Q: The target is a Syndetin C-terminal domain-containing protein from fabids.

Target sequence: MLLQNNPAIVEDFFVLLVDSVPDVIEHLHRTTARSLLHINGYVDRIANAKWEVKELGLEHNGYVDLLLGEFKHYKTRLAHGGIHKEVQDRLLEYGVEIVAETLIEGLSRVKRCGDEGRALMSLDLQVLINGLQHFVPVNVKPKLQMVETAYYLPETEYVQTQVVGLINLVAAMKGWKRKTRLEVIEKIE

Starting minibinder: SSIKEIVKKLFEALKKLLDPTNDYEEKLKIAKEVYKFVNNMYDKFKKKPDDSKHKIRRIILLEQLEELLEVLKFFIKVIKEKMQ

All structures and binding changes here are computed, with none confirmed by measurement.

Do V7M and V78E make the binder bind the target better?

A: Yes, predicted binding goes up, and this design becomes the current lead. In the binder's first helix, Met7 touches target Ser20, where valine touched Leu16. In its third helix, Glu78 keeps valine's contact with target Leu36 and adds a salt bridge to Arg77. That charge pairing is a plausible gain, though either mutation could contribute.

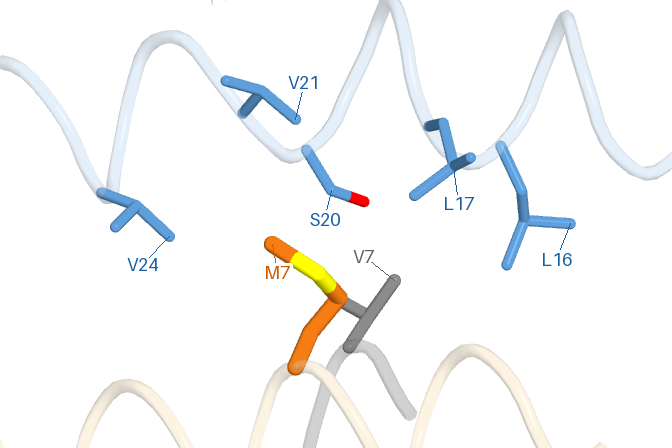
V7M near target Leu16, Ser20 and Val24, with the old side chain gray, the new one orange and target residues blue. These views use one predicted model apiece and draw its polar contacts as dashes; the discussion ignores those that don't recur across predictions.

Q: Is E78K enhancing, neutral or detrimental for affinity?

A: Strongly detrimental in the prediction, with no reliable pose. Lysine puts a positive charge where the binder's glutamate paired with target Arg77, probably turning attraction into repulsion.

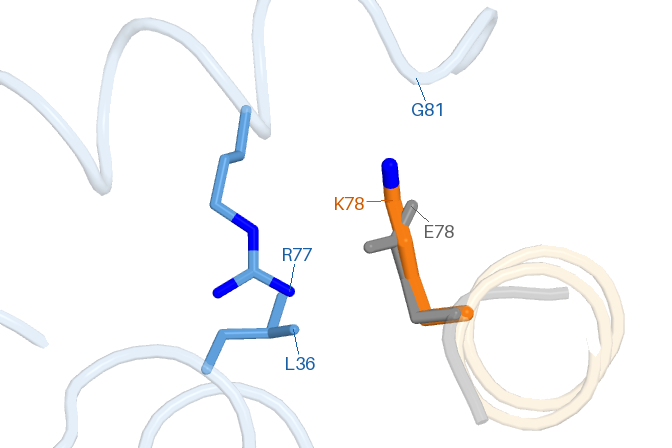
E78K beside target Leu36, Arg77 and Gly81.

Q: With M7N and L72Y, is binding tightened or loosened?

A: Loosened, by the look of the prediction, and the binder's placement becomes uncertain. Its Met7 lay against target Ser20, and its third-helix Leu72 against target Leu28. Asparagine is shorter and more polar than methionine, and tyrosine bulkier than leucine, so either could disturb the fit.

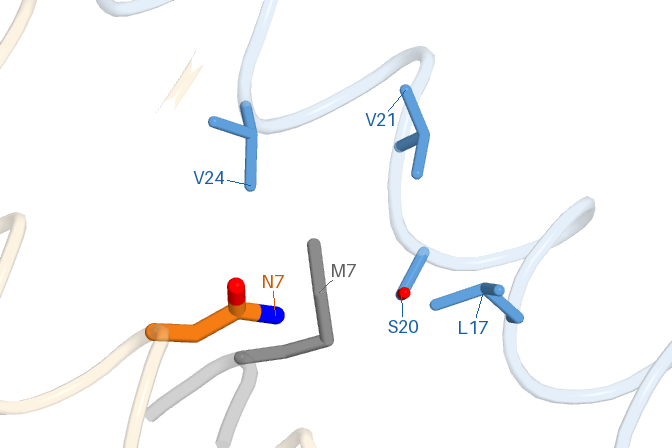
M7N among target Leu17, Ser20, Val21 and Val24.

Q: If the binder carried K15R, E70D and K82R, would binding get stronger?

A: No, it is predicted to weaken sharply, and no dependable pose emerges. The binder's Lys15 only grazed target His27, while Lys82 hydrogen-bonded to the backbone of target Ser35. Its third-helix Glu70 touched target Ile83 and hydrogen-bonded to both the backbone and side chain of His84. Aspartate may be too short to reach that loop, but it is not tested alone.

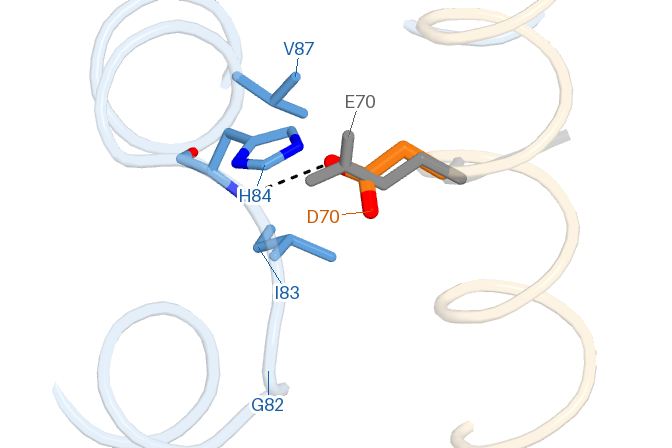
E70D near target Gly82, Ile83, His84 and Val87.

Q: Do L14Q, Q64F and E78A make this binder stickier?

A: No, it is expected to be far less sticky, with no convincing placement. The binder's Leu14 met target His27, and its third-helix Gln64 fitted against target Val21, Pro22 and Ile25. Glutamine makes the first site more polar, phenylalanine may crowd the second, and Ala78 cannot form a salt bridge with target Arg77. Any of these could matter.

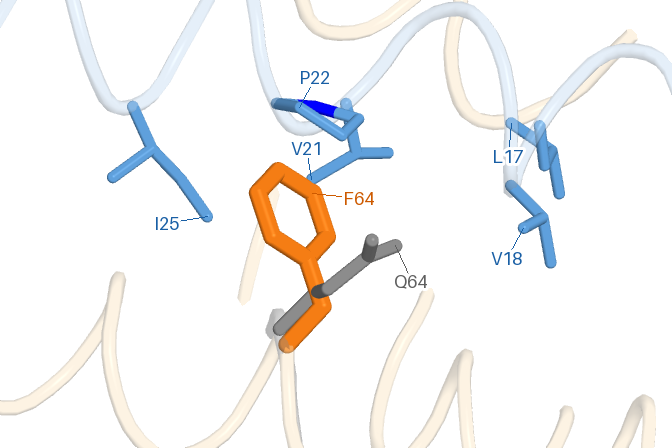
Q64F laid onto the earlier design's pose, near target Val21, Pro22 and Ile25.

Q: Do S1M and L18E strengthen the binder's hold?

A: Yes, the modelled hold strengthens, and both mutations join the current lead. The binder's first-helix Leu18 rested on target Thr31 and Arg34, whereas Glu18 both touches Thr31 and hydrogen-bonds to it. A polar side chain seems reasonable on this polar patch. At the binder's tip, Ser1 skimmed target Leu16 and Met1 has no lasting contact, but it could still contribute.

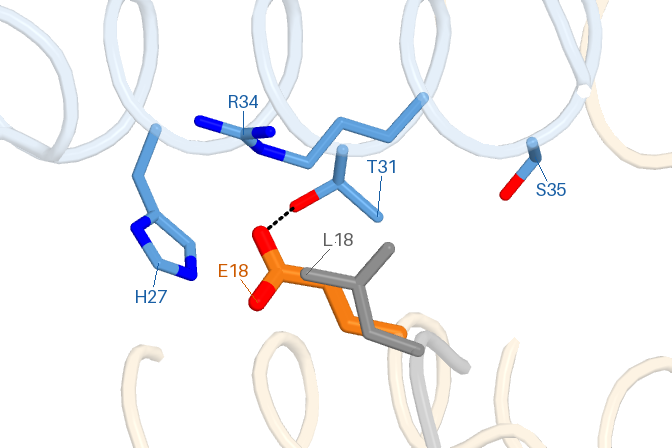
L18E near target His27, Thr31, Arg34 and Ser35.

Q: Does K53H make it bind better?

A: No, predicted binding stays about the same, so the current lead stands. Lys53, in a binder loop, only brushed target Glu11, and histidine finds no consistent partner. There seems to have been little to lose.

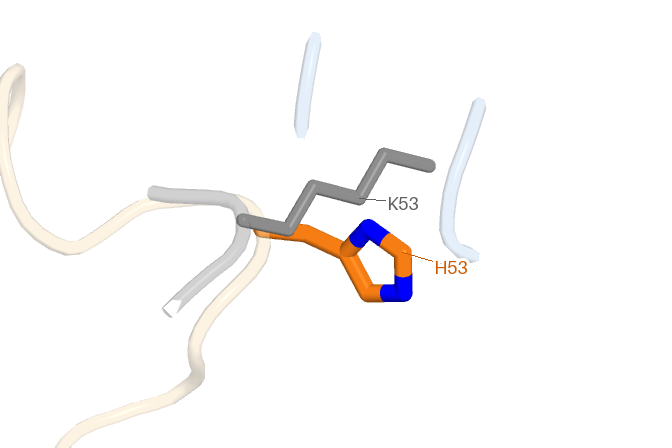
K53H with the old binder laid onto the new pose and no target residue close enough to draw.

Q: How would you classify R57V with L72Y?

A: Detrimental to computed affinity. The binder's third-helix Arg57 lay on target Val15, while the shorter valine hardly reaches Val18. Binder Tyr72 keeps the contact with target Leu28 and hydrogen-bonds to its backbone and to Thr32. However, the pose shifts, and binder Met7, Phe11 and His54 each lose a contact. New hydrogen bonds may not repay a disturbed fit. Both designs containing Tyr72 fare worse, though each has another mutation.

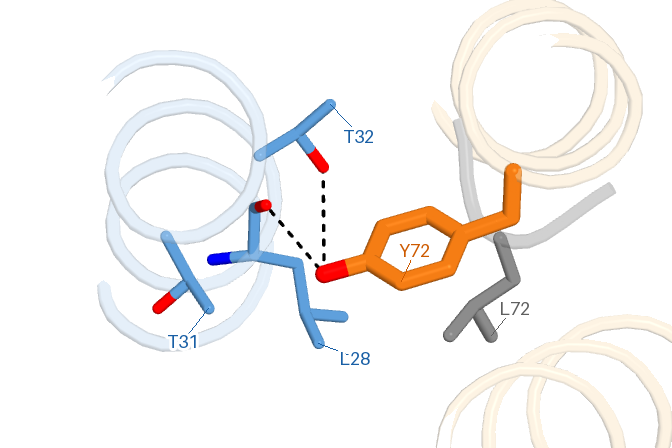
L72Y beside target Leu28, Thr31 and Thr32.

Q: Do L72V and F75Y tighten or loosen binding?

A: Seemingly neither in the prediction, and they are not kept. Binder Val72 still reaches target Leu28. A turn along the helix, Tyr75 retains phenylalanine's contact with target Thr32 but not Ser35. These conservative swaps appear to preserve enough packing.

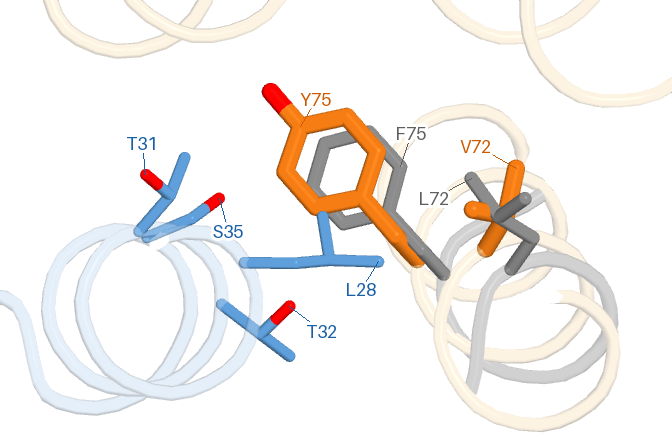
F75Y and L72V near target Leu28, Thr32 and Ser35.

Q: Would binding get stronger with M1L, F45W and E70F?

A: No, it is expected to become much weaker. Binder position 1 still has no steady partner, and second-helix Trp45 meets target Phe13, Phe14 and Leu17 as phenylalanine did. Binder Phe70 touches target His84 but loses glutamate's hydrogen bonds and its contact with Ile83. That is the clearest suspect, although tryptophan's bulk could also matter, and binder Gln64 loses a hydrogen bond to the backbone of target Val18.

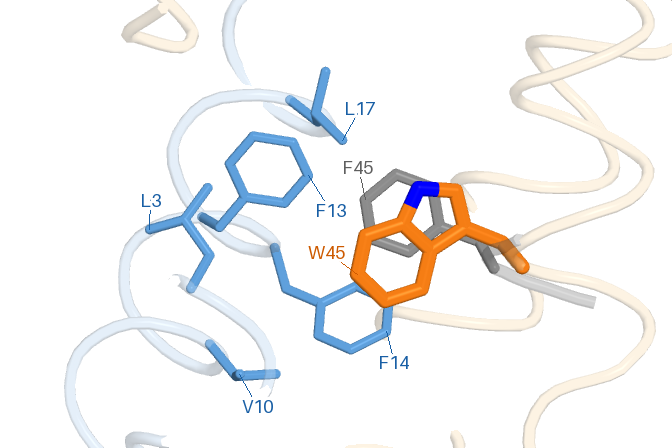
F45W among target Phe13, Phe14 and Leu17.

Q: Is it stickier with E67S, L72T and F74K?

A: No, far less sticky by prediction, with no trustworthy pose. All three sit on the binder's third helix. Its Phe74 nestled among target Thr32, Leu36, Leu78, Gly81 and Ile83, a largely nonpolar pocket likely to resist a charged lysine. Binder Thr72 also brings a hydroxyl toward target Leu28, and Ser67 removes the glutamate that bonded with target His29 and Arg90, so the cause is not isolated.

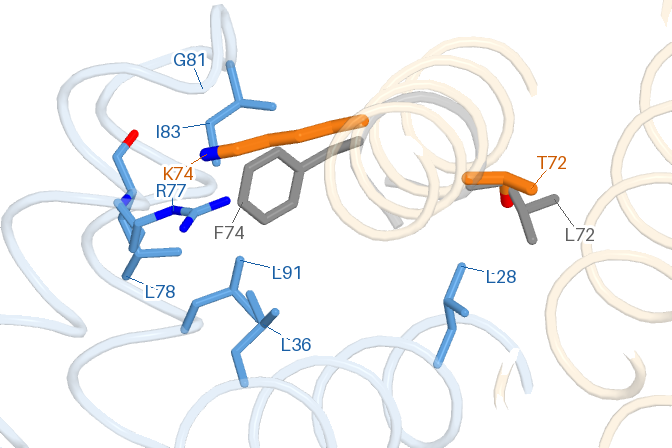
F74K and L72T laid onto the earlier design's pose, near target Leu28, Leu36, Leu78 and Ile83.

Q: Do K15Q and E18Q strengthen its hold?

A: No, modelled binding stays roughly where it was, and the current lead is unchanged. Binder Gln15 grazes target His27 as lysine did. Binder Gln18 still touches target Thr31 without the hydrogen bond, suggesting that neither this bond nor the negative charge is essential.

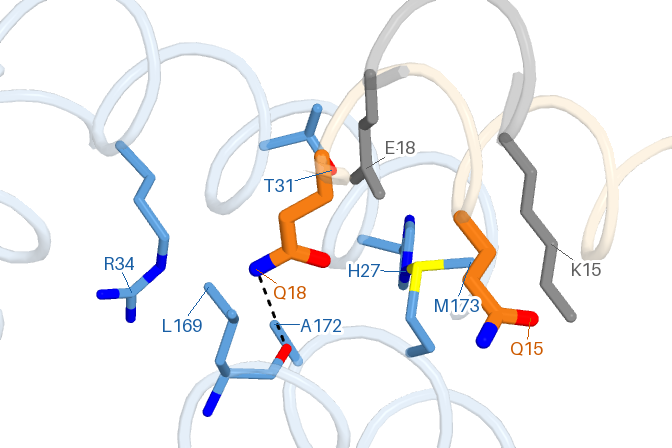
E18Q and K15Q near target His27, Thr31 and Arg34.

Q: Do F45Y, K48N and V71I make it bind better?

A: Yes, computed binding goes up, making this the current lead. The binder's third-helix Val71 touched target Leu28, and the slightly larger isoleucine also reaches His29 and Val87. Binder Tyr45 keeps the packing on target Phe13, Phe14 and Leu17, while Asn48, in a loop, gives up faint contacts with target Asn5 and Val10. Fuller packing at position 71 is a plausible cause, but the mutations arrive together. Binder Glu18 also gains a hydrogen bond to target His27, while Glu67 leaves target His29.

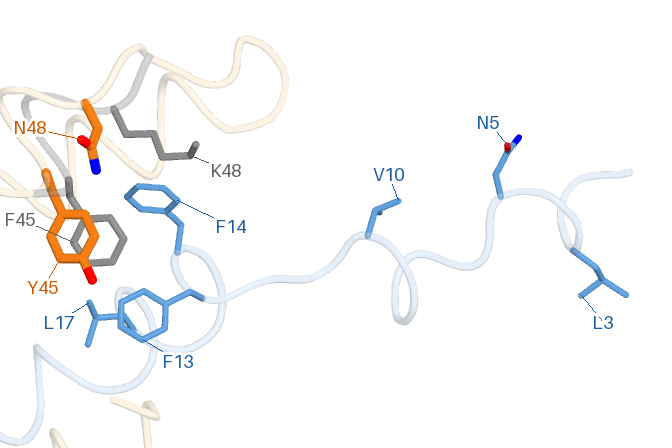
F45Y and K48N near target Asn5, Val10, Phe13, Phe14 and Leu17.

Q: Are L17Q, I71L and L72V enhancing, neutral or detrimental?

A: Severely detrimental in the prediction, leaving the pose unresolved. The binder's Leu17 only skimmed target Thr31 and Ser35, and Val72 was tolerated earlier. Leucine branches differently from the binder's Ile71 and may fit poorly among target Leu28, His29 and Val87. Alternatively, polar Gln17 or the combined changes could unsettle the binder's own core.

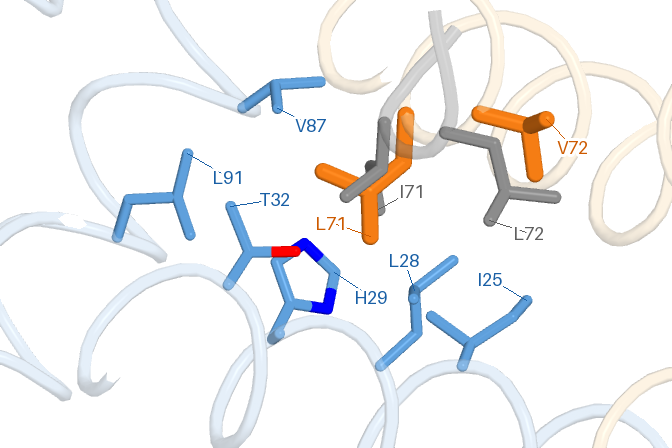
I71L and L72V near target Leu28, His29 and Val87.

Q: With H54E and E78T, is binding tightened or loosened?

A: Loosened, going by the model. Binder loop residue His54 lightly touched target Val10, while Glu54 sits against the like charge of target Glu11. Binder Thr78 keeps the contact with target Leu36 but loses the salt bridge to Arg77. Both changes look electrostatically unfavorable.

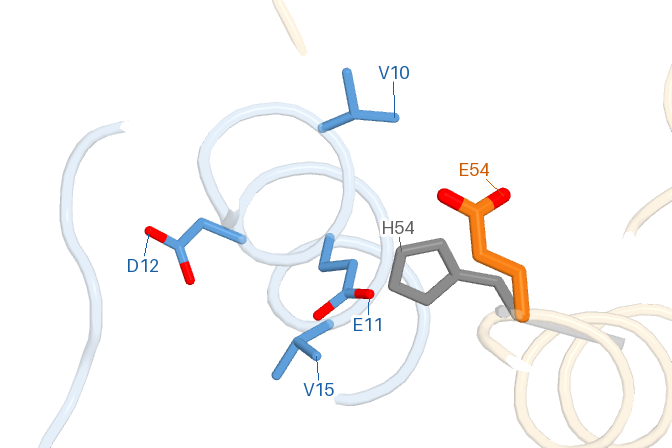
H54E near target Val10, Glu11 and Asp12.

Q: If it carried E18N, E67S and E81A, would binding get stronger?

A: No, predicted binding would stay about the same, so these are not carried forward. Binder Asn18 loses the hydrogen bonds to target His27 and Thr31, Ser67 scarcely reaches target Ile25, and Ala81 gives up a salt bridge with target Arg77. These interactions appear dispensable, perhaps in part because binder Glu78 remains available to Arg77.

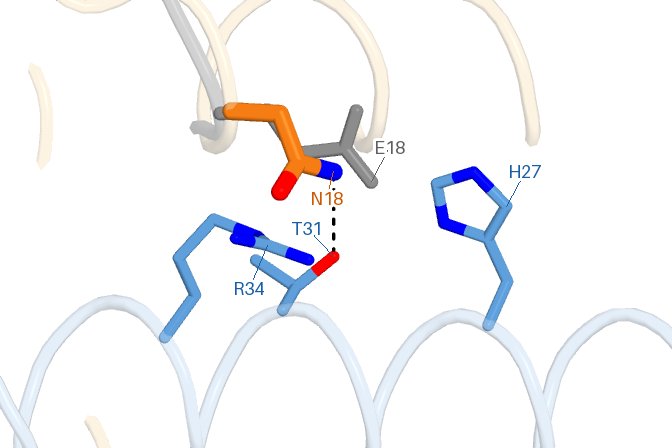
E18N near target His27, Thr31 and Arg34.

Q: Does M1Y make the binder stickier?

A: No, it is predicted to be less sticky. The binder's terminal Met1 just brushed target Phe13, and tyrosine makes no steady contact. Small gains and losses appear elsewhere, but the contacts do not explain the decline.

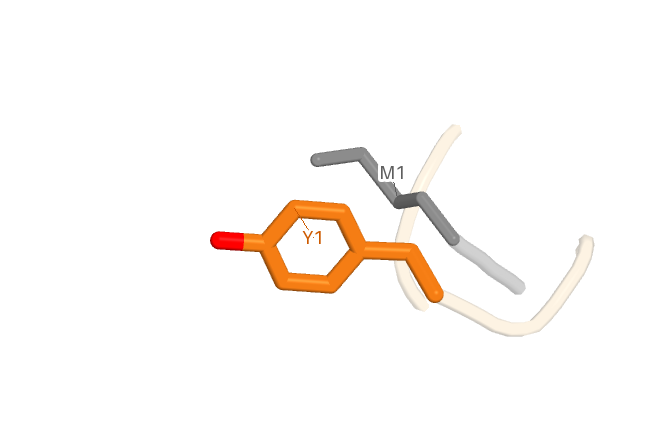
M1Y with no target residue close enough to draw.

Q: Does E67V strengthen its hold on the target?

A: Yes, it strengthens predicted binding and becomes the current lead. On the binder's third helix, both glutamate and valine rest on target Ile25, but valine offers that greasy neighbor an uncharged, nonpolar surface. Serine hardly reached it in a design with no gain, so the benefit may come from hydrophobic packing more than from charge removal alone.

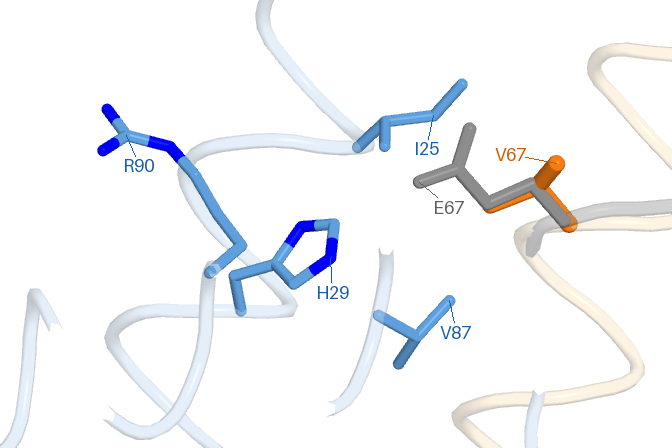
E67V near target Ile25, His29, Val87 and Arg90.

Q: Which design is best overall?

A: The one carrying S1M, V7M, L18E, F45Y, K48N, E67V, V71I and V78E. It has a confidently modelled interface and is predicted to bind far better than the starting design.

Final sequence: MSIKEIMKKLFEALKKLEDPTNDYEEKLKIAKEVYKFVNNMYDKYKKNPDDSKHKIRRIILLEQLEVLLEILKFFIKEIKEKMQ

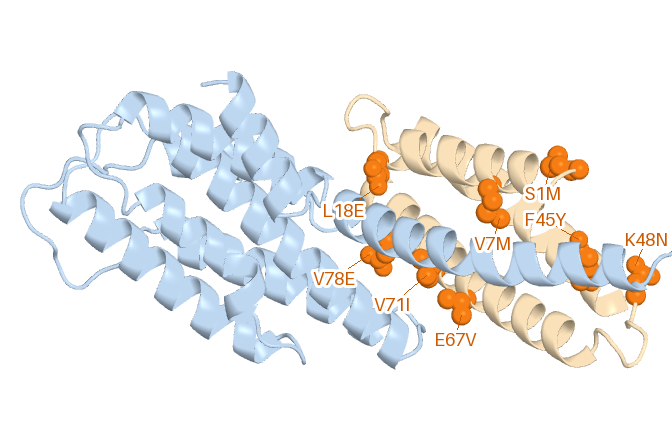
The final complex, with the target pale blue, the binder pale orange and side chains that differ from the start as orange spheres.

Q: What does this target want from a binder?

A: The predictions favor a nonpolar strip along the target's helical surface. The binder's first helix supplies Ile3, Met7, Leu10, Phe11 and Leu14, while its Tyr45 and Leu61 cover target Phe14. Its third helix carries much of the rest: a small hydrophobic residue at 67 and Leu68 against target Ile25, isoleucine at 71 and leucine or valine at 72 against Leu28, and aromatic rings at 74 and 75 around Thr32.

They also favor a few well-placed polar groups on the binder: Glu78 opposite target Arg77, Glu70 reaching target His84, and Gln64 bonding to the backbone of target Val18. Binder positions 15, 18, 53 and 81 appear more forgiving.

The clearest things to avoid are lysine at binder position 78 and, for unclear reasons, tyrosine at position 1. Designs with several mutations argue more tentatively against shortening Glu70 or making it nonpolar, placing a charge at 74, putting bulky rings at 64 or 72, and setting an acidic residue at 54 beside target Glu11.